## Starting design

The target is the molecular chaperone DnaJ from Desulfovibrionaceae, possibly a single domain of it, and the binder is a 118-residue nanobody.

Target sequence: MRWYGIDDLSAEDTARLAQALKDMELSSGMDGLYWLPVPEARLSPVQREHQADCGPYVLGLELEEHSLRLELLVRARGRLRCDCVHYAGPELRAHMIAYLEQLLVDLGITG

Starting binder: QVQLQESGGGLVQPGGSLRLSCAASGFRIILNAMSWVRQAPGEGREWVSSIIPAFDVTYYADSVKGRFTIARDNVKNTLYLLMDSLKSDDTAVYYCARGKPFDRMDSWGQGTQVTVSS

Modelled complex:
Amino acid sequence: MRWYGIDDLSAEDTARLAQALKDMELSSGMDGLYWLPVPEARLSPVQREHQADCGPYVLGLELEEHSLRLELLVRARGRLRCDCVHYAGPELRAHMIAYLEQLLVDLGITG
Amino acid sequence: QVQLQESGGGLVQPGGSLRLSCAASGFRIILNAMSWVRQAPGEGREWVSSIIPAFDVTYYADSVKGRFTIARDNVKNTLYLLMDSLKSDDTAVYYCARGKPFDRMDSWGQGTQVTVSS
Repeated sequence: MRWYGIDDLSAEDTARLAQALKDMELSSGMDGLYWLPVPEARLSPVQREHQADCGPYVLGLELEEHSLRLELLVRARGRLRCDCVHYAGPELRAHMIAYLEQLLVDLGITG
Repeated sequence: QVQLQESGGGLVQPGGSLRLSCAASGFRIILNAMSWVRQAPGEGREWVSSIIPAFDVTYYADSVKGRFTIARDNVKNTLYLLMDSLKSDDTAVYYCARGKPFDRMDSWGQGTQVTVSS
């Protein structure tokens, strides 16, 4: 799995999510793009080994007016290329998606 | 009414383990930083660990790193502290709180006693 997406959100719902992500201080500095931190305990062994040089590690969340898209590639913000950049494994993927879904529920975003 | 209620404390031998729980009501923990803080007899409060509303990223005091694990169940609205390899220096009343160090911490619970003795 390389992406997780929701395509049928209202503009009001995406605005509410964007505000929550800004309040969590997850803004990337680019409109509609947010960096979701990967908790240290959920890093792969190579990512944990590299985190001082290559970290922090993040997933990119893109918000548009009516949709969201979560890229499941774990990006290393400290380096452009490294063996530590790889897709989220099943456990990390499940954590990040479940957290995002519960956040939507708690914000009243259900489509 | 915002409320926090700690439980799970007790008497344990050095090297033992405990799991503390903190049930939250009146707010959603997924939207808030949450912390454990402890206070030994005659001491000030010492921050132990925090979990932040950024996909459950965690932070630990150096004195507990590698031995304690903060976690939360955002569905059940409950915060946990899994304590392993307990030492006598860990003896304290443990509180959960909404917030993290260098920000406002509020909504403190009543505390749960942990006693580590041989």

All structures and outcomes here come from prediction, and none has been measured. Numbering runs sequentially along each chain and follows no antibody scheme.

The binder initially sits on CDR1 and CDR2. In CDR1, R28 forms a salt bridge with target D106, while I30 lies along target Y99, Q102, L103 and D106, its backbone hydrogen-bonding to Y99. In CDR2, F55 nestles among target L26, L36, M96, Y99 and L100 and makes a backbone hydrogen bond to H95. Binder D56 rests against target H95 and Y99, A54 meets target P37, and V57 covers target P37 and P39.

## Candidate 1

The L31F variant is assessed for binding to the target and is predicted to bind more strongly than the starting design.

In CDR1, L31 only grazes target M24, L103 and L107, whereas F31 presses against the helical residues L103, D106 and L107. The larger ring probably fills this mostly hydrophobic patch better. The pose also shifts: binder A33 now meets target M24 and E25 and forms a backbone-to-backbone hydrogen bond with D23. Binder R28 loses target D106, and I30 loses its bond to target Y99. L31F is carried forward.

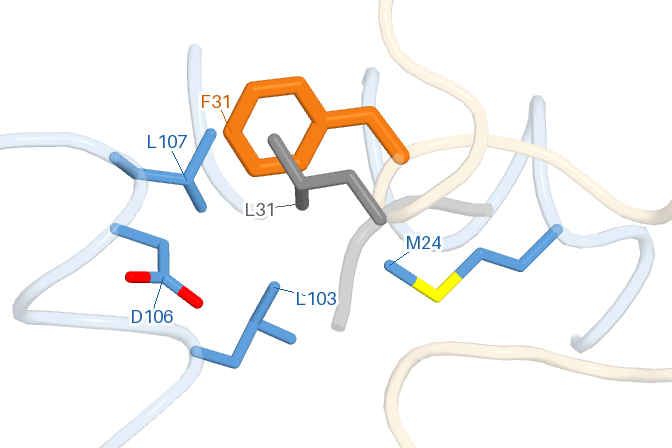
L31F beside target M24, L103, D106 and L107, with the old side chain gray, the new one orange and target residues blue. Each close-up shows one of several predicted models, with close polar atoms joined by dashes; the text counts only contacts that most of the models share.

## Candidate 2

The complex with the V57Y+K100V variant is predicted to be far weaker than with the running best.

Beforehand, V57 in CDR2 covers target P37 and P39, and K100 in CDR3 lies against target E25, bonding to it through the backbone. The variant has no reliable pose. Tyrosine may crowd the prolines, and valine removes a positive charge near E25, but the effects cannot be separated.

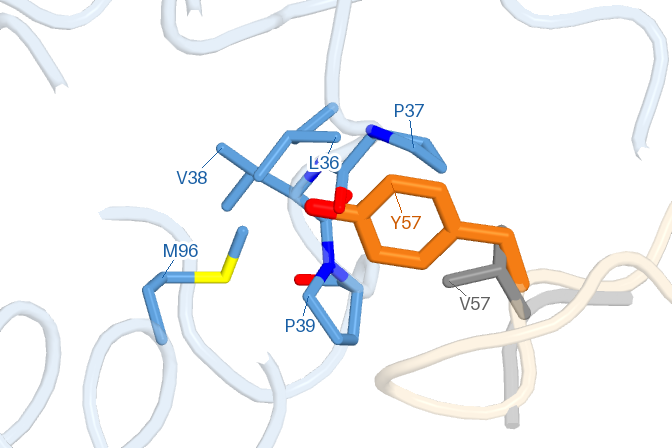
V57Y laid onto the earlier pose, near target L36, P37, V38, P39 and M96.

## Candidate 3

The I30Q variant is expected to bind the target much less tightly than the running best.

In the shifted pose, I30 of CDR1 leans on target D106. With glutamine, the binder cannot be placed with confidence. A polar side chain may support the loop less well than a branched hydrophobic one, though the old contact hardly explains so large a loss.

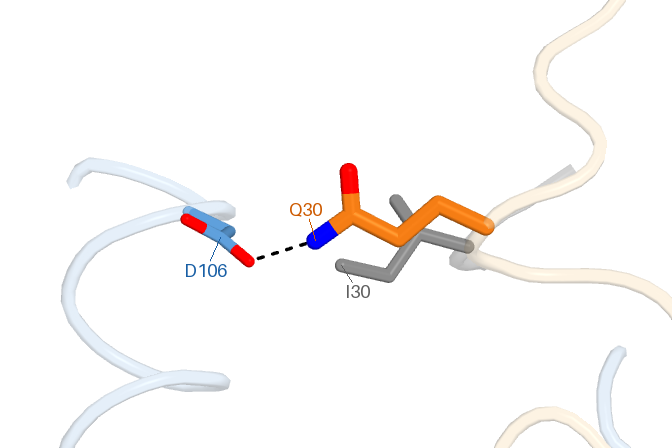
I30Q beside target D106.

## Candidate 4

For I52P+F55W, computed binding falls far below that of the running best.

Both positions are in CDR2: I52 touches target M24 and L26, and F55 sits among target M24, L26, L36, Y99 and L103. No dependable pose emerges for the variant. Proline could distort the loop, tryptophan could overfill the hydrophobic pocket, or both.

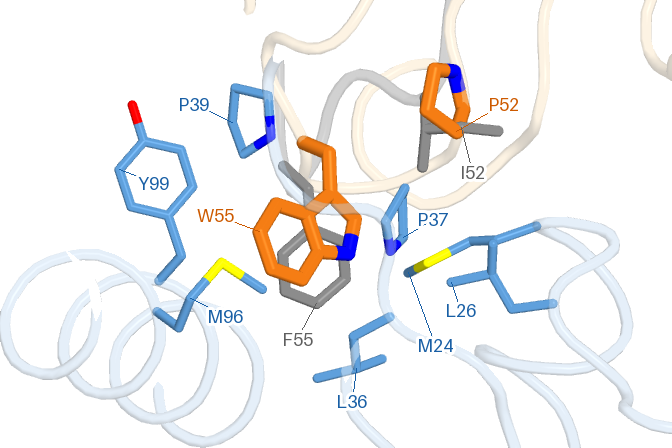
I52P+F55W laid onto the earlier pose, with target residues including M24, L26, L36 and Y99.

## Candidate 5

The K100R+D106S variant forms a tighter predicted complex than the running best.

Binder R100 keeps the lysine's packing and backbone hydrogen bond with target E25, a loop residue, and adds a salt bridge and a hydrogen bond to the E25 backbone. Binder position 106 has no steady target contact before or after. The arginine offers a plausible explanation, but neither mutation is tested alone. Both are carried forward.

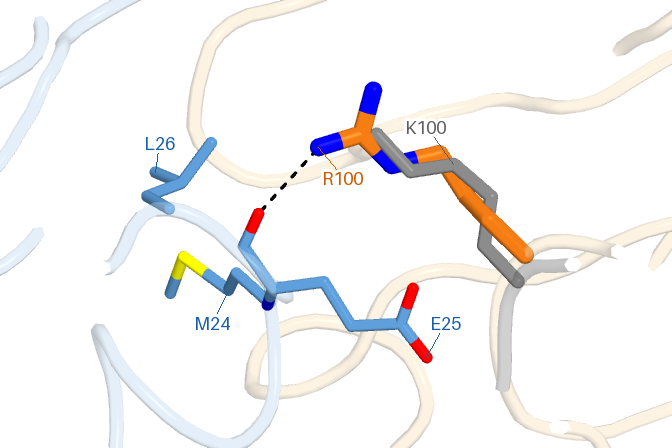
K100R beside target M24, E25 and L26.

## Candidate 6

The I30V+A33R+R100G variant is expected to bind more tightly than the running best.

In CDR1, R33 retains the alanine's backbone bond with target D23 and its packing against M24 and E25. It adds a hydrogen bond to the M24 backbone and a salt bridge with E25. Binder G100 keeps only its backbone bond to E25, so the salt bridge effectively moves from CDR3 to CDR1, where its geometry may be better. Binder position 30 only brushes the target with either residue. The gain belongs to the set, and all three mutations are kept.

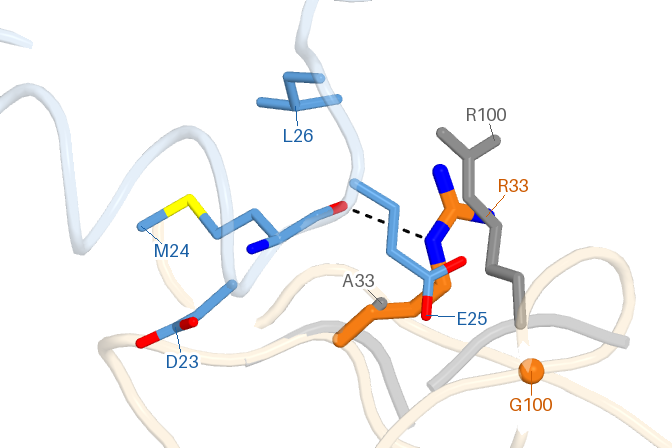
A33R+R100G beside target D23, M24, E25 and L26.

## Candidate 7

Assessed against the target, R33L+A54I gives much weaker predicted binding than the running best.

Binder L33 preserves the backbone bond with target D23 and the packing, but loses the E25 salt bridge and the M24 hydrogen bond. In CDR2, I54 reaches beyond target M24 to L103, while binder F55 loses its own contact with L103. Lost polar bonds and a displaced ring may both contribute.

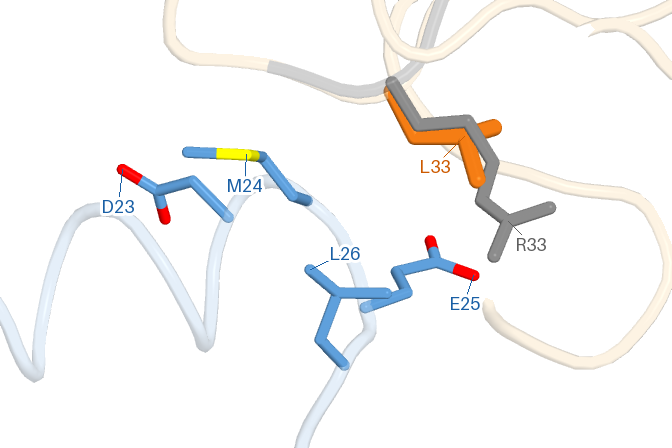
R33L beside target D23, M24, E25 and L26.

## Candidate 8

With F31P+V57I, the modelled complex is far less tight than with the running best.

Binder F31 covers target A20, L103, D106 and L107, and V57 covers target P37 and P39. The variant's placement is too uncertain to give new contacts. Proline removes the ring and constrains the CDR1 backbone, a likely cost, although extra bulk at position 57 may also matter.

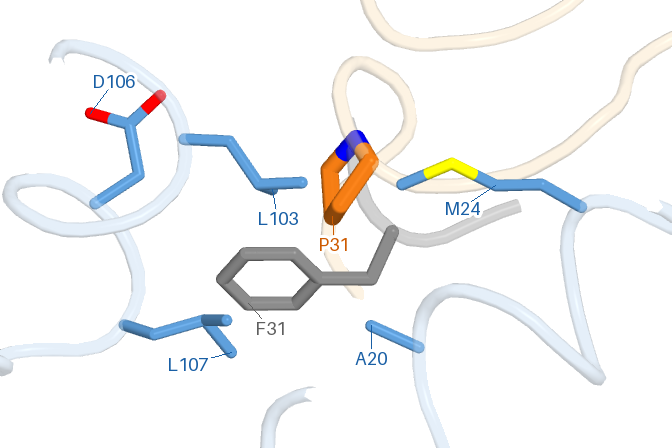
F31P laid onto the earlier pose, near target A20, M24, L103, D106 and L107.

## Candidate 9

The V30I+G100R+D103N variant is predicted to bind far less tightly than the running best.

Binder I30 settles against target D106, and R100 regains a salt bridge with target E25. In CDR3, D103 had rested against E25 despite their like charges, whereas N103 makes no lasting contact. Binder R33 also loses its hydrogen bond to the target M24 backbone. One reading is that a second arginine at E25 disturbs the first.

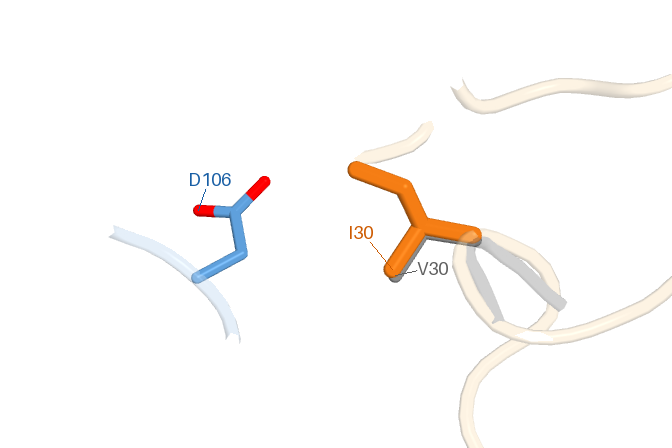
V30I beside target D106.

## Candidate 10

For F31V+F55M+Y59N, computed binding is much weaker than for the running best.

These mutations remove the F31 ring from the target's helical patch, the F55 ring from its pocket, and the light touch of CDR2 residue Y59 on target P37. No trustworthy pose remains. Reduced hydrophobic packing is the probable cause, with each mutation's share unknown.

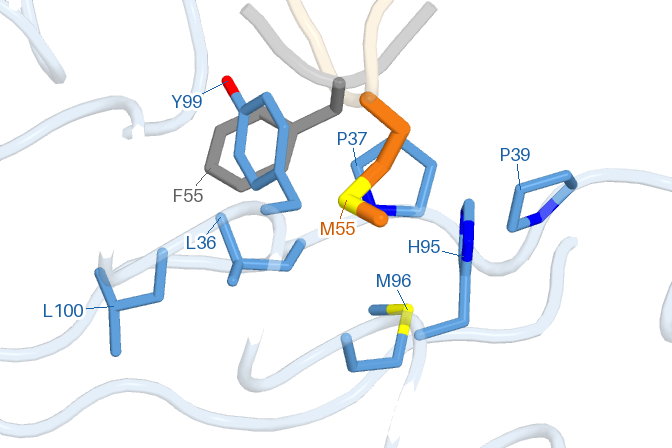
F55M with target residues including L36, P37, M96, Y99 and L100.

## Candidate 11

The complex with V30K+Y59F+D103N is predicted to be far looser than with the running best.

Where V30 only skimmed the target, K30 forms a salt bridge with target D106. Binder N103 replaces the like-charge pairing with a hydrogen bond to target E25. However, F59 loses the tyrosine's faint contact with target P37, and F31 comes away from target A20. These contacts do not readily explain so large a drop, and they show that added polar bonds need not improve a design.

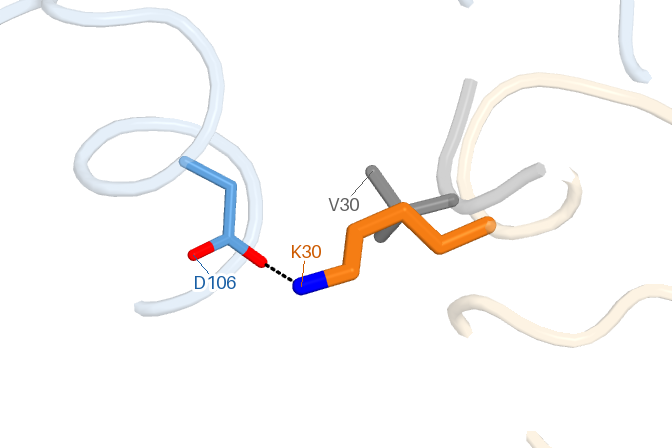
V30K beside target D106.

## Candidate 12

The R33N+A54I variant is expected to bind much less tightly than the running best.

Binder R33 holds target D23, M24 and E25, and A54 sits against M24. The variant cannot be positioned reliably. Asparagine is short and neutral, so it cannot replace the salt bridge. A54I again accompanies the loss of arginine, leaving its own effect unresolved.

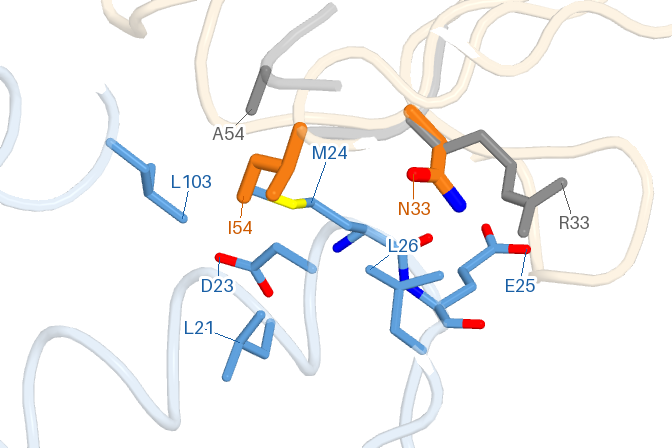
R33N+A54I laid onto the earlier pose, with target residues including D23, M24, E25 and L103.

## Candidate 13

Modelled binding of N32G+F55I+G100K is far below that of the running best.

Beforehand, N32 in CDR1 brushes target D23 and M24, F55 fills its pocket, and the G100 backbone bonds to target E25. Afterwards, the pose is uncertain. Glycine may loosen CDR1, isoleucine may fit the pocket poorly, and lysine may crowd binder R33.

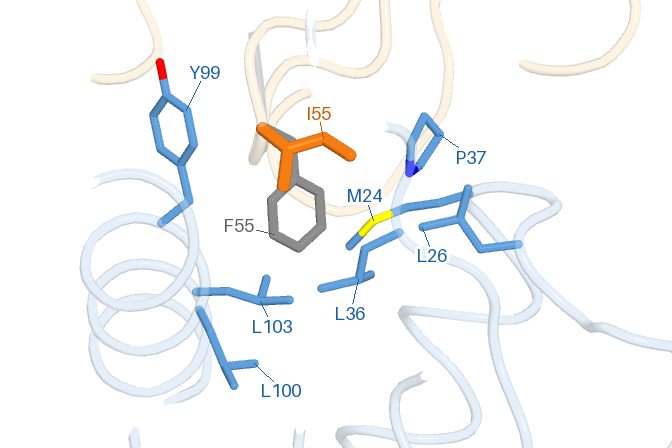
F55I with target residues including M24, L26, L36, Y99 and L103.

## Candidate 14

The F55Y+Y59F+D103N variant forms a much weaker predicted complex than the running best.

No credible pose shows what becomes of the F55 pocket contacts, or those with target P37 and E25. A hydroxyl may be costly in that largely nonpolar pocket. However, Y59F+D103N also appears in the unsuccessful candidate 11, so F55Y cannot be singled out.

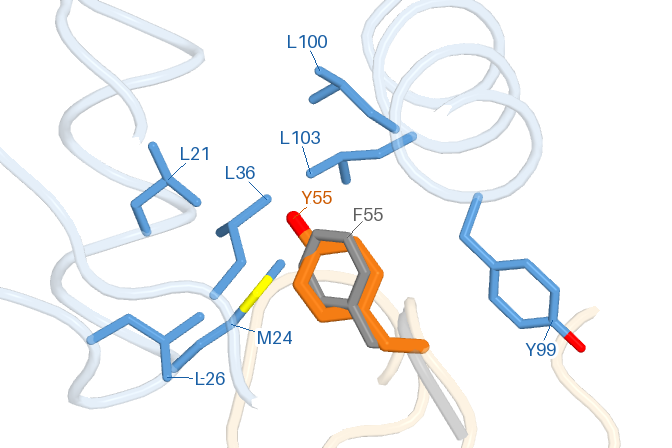
F55Y laid onto the earlier pose, with target residues including M24, L26, L36, Y99 and L103.

## Candidate 15

The F31Y variant is predicted to bind less tightly than the running best.

Binder Y31 keeps the contacts with target L103, D106 and L107 and adds a hydrogen bond to the D106 backbone, but loses A20. Elsewhere, binder D56 gains contact with target Y99, and binder D103 no longer rests on target E25. Accommodating the hydroxyl appears to cost more in fit than its bond returns.

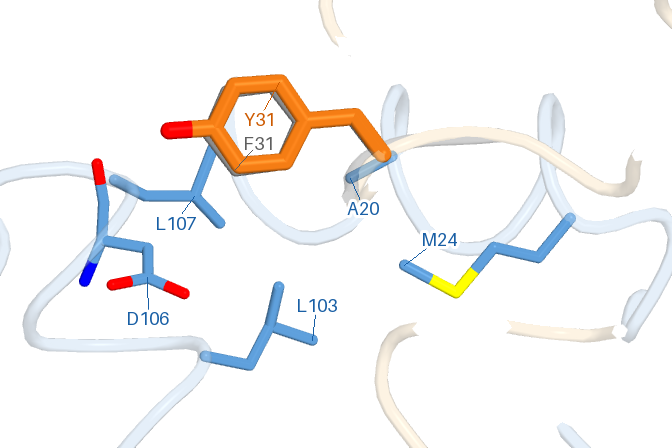
F31Y beside target A20, M24, L103, D106 and L107.

## Candidate 16

For I52W+F55W, predicted binding is far weaker than for the running best.

Binder I52 lies against target M24, which also lines the F55 pocket. With both tryptophans, no convincing pose is found, and overcrowding is a reasonable inference. F55W features here and in candidate 4, both large losses, but never alone.

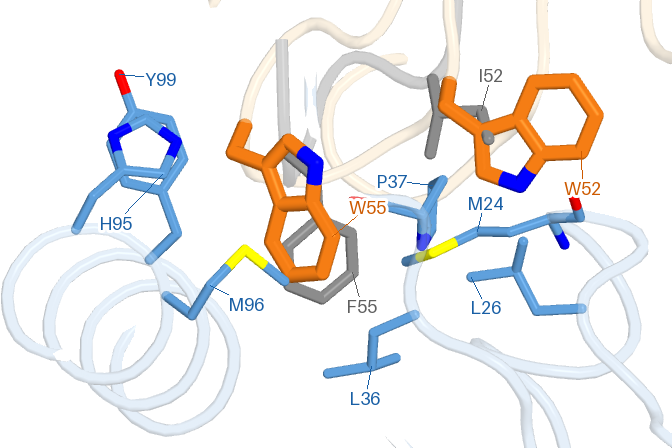
I52W+F55W laid onto the earlier pose, with target residues including M24, L26, L36 and Y99.

## Candidate 17

The complex with R33H+D56M+G100S is computed to be much less tight than with the running best.

Binder R33 and G100 both engage target E25, while D56 in CDR2 only grazes target Y99. The variant has no well-defined pose. Histidine, shorter and mostly neutral, probably cannot reproduce the arginine's bonds, though the other mutations may contribute.

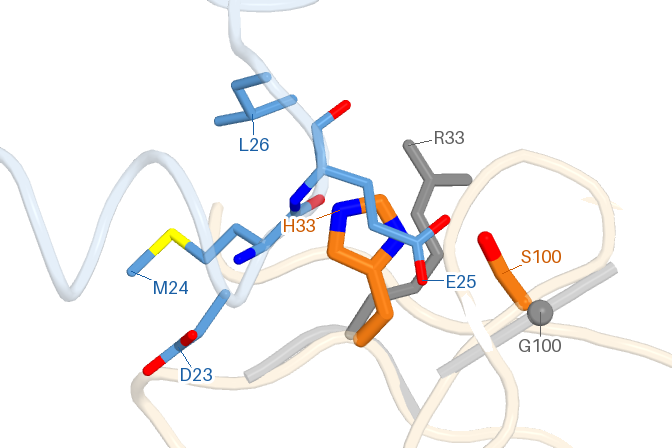
R33H+G100S laid onto the earlier pose, near target D23, M24, E25 and L26.

## Final design

The overall best is candidate 6, which differs from the start by I30V+L31F+A33R+K100G+D106S. It is predicted to bind far more strongly than the starting design, and its interface is modelled with confidence.

Final binder: QVQLQESGGGLVQPGGSLRLSCAASGFRIVFNRMSWVRQAPGEGREWVSSIIPAFDVTYYADSVKGRFTIARDNVKNTLYLLMDSLKSDDTAVYYCARGGPFDRMSSWGQGTQVTVSS

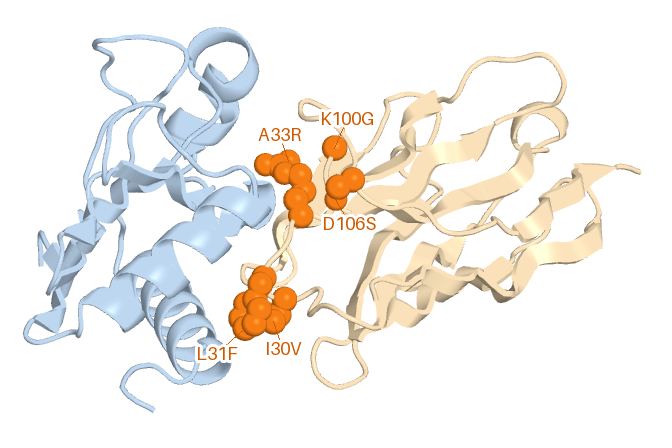
The final complex, with the target pale blue, the binder pale orange and side chains that differ from the start as orange spheres.

## What this target wants

The predictions favor two hydrophobic anchors. Binder F31 covers target A20, L103, D106 and L107, and single mutations place phenylalanine above both leucine and tyrosine there. Binder F55 fills the pocket formed by target M24, L26, L36, Y99 and L103. Every candidate replacing it fares far worse, though each carries other mutations. Around it, the favored design keeps compact nonpolar side chains: I52 and A54 against target M24, and V57 against target P37 and P39.

At target D23 to E25, the predictions favor arginine at binder position 33, which combines hydrogen bonds to the target backbone with a salt bridge. It is accompanied by glycine at binder position 100 and, despite the like charge, aspartate at 103.

They disfavor glutamine at binder position 30 and a hydroxyl on the ring at 31. Less certainly, since those mutations come in combinations, they also argue against prolines at 31 or 52, extra bulk in CDR2, and a second positive side chain competing for target E25.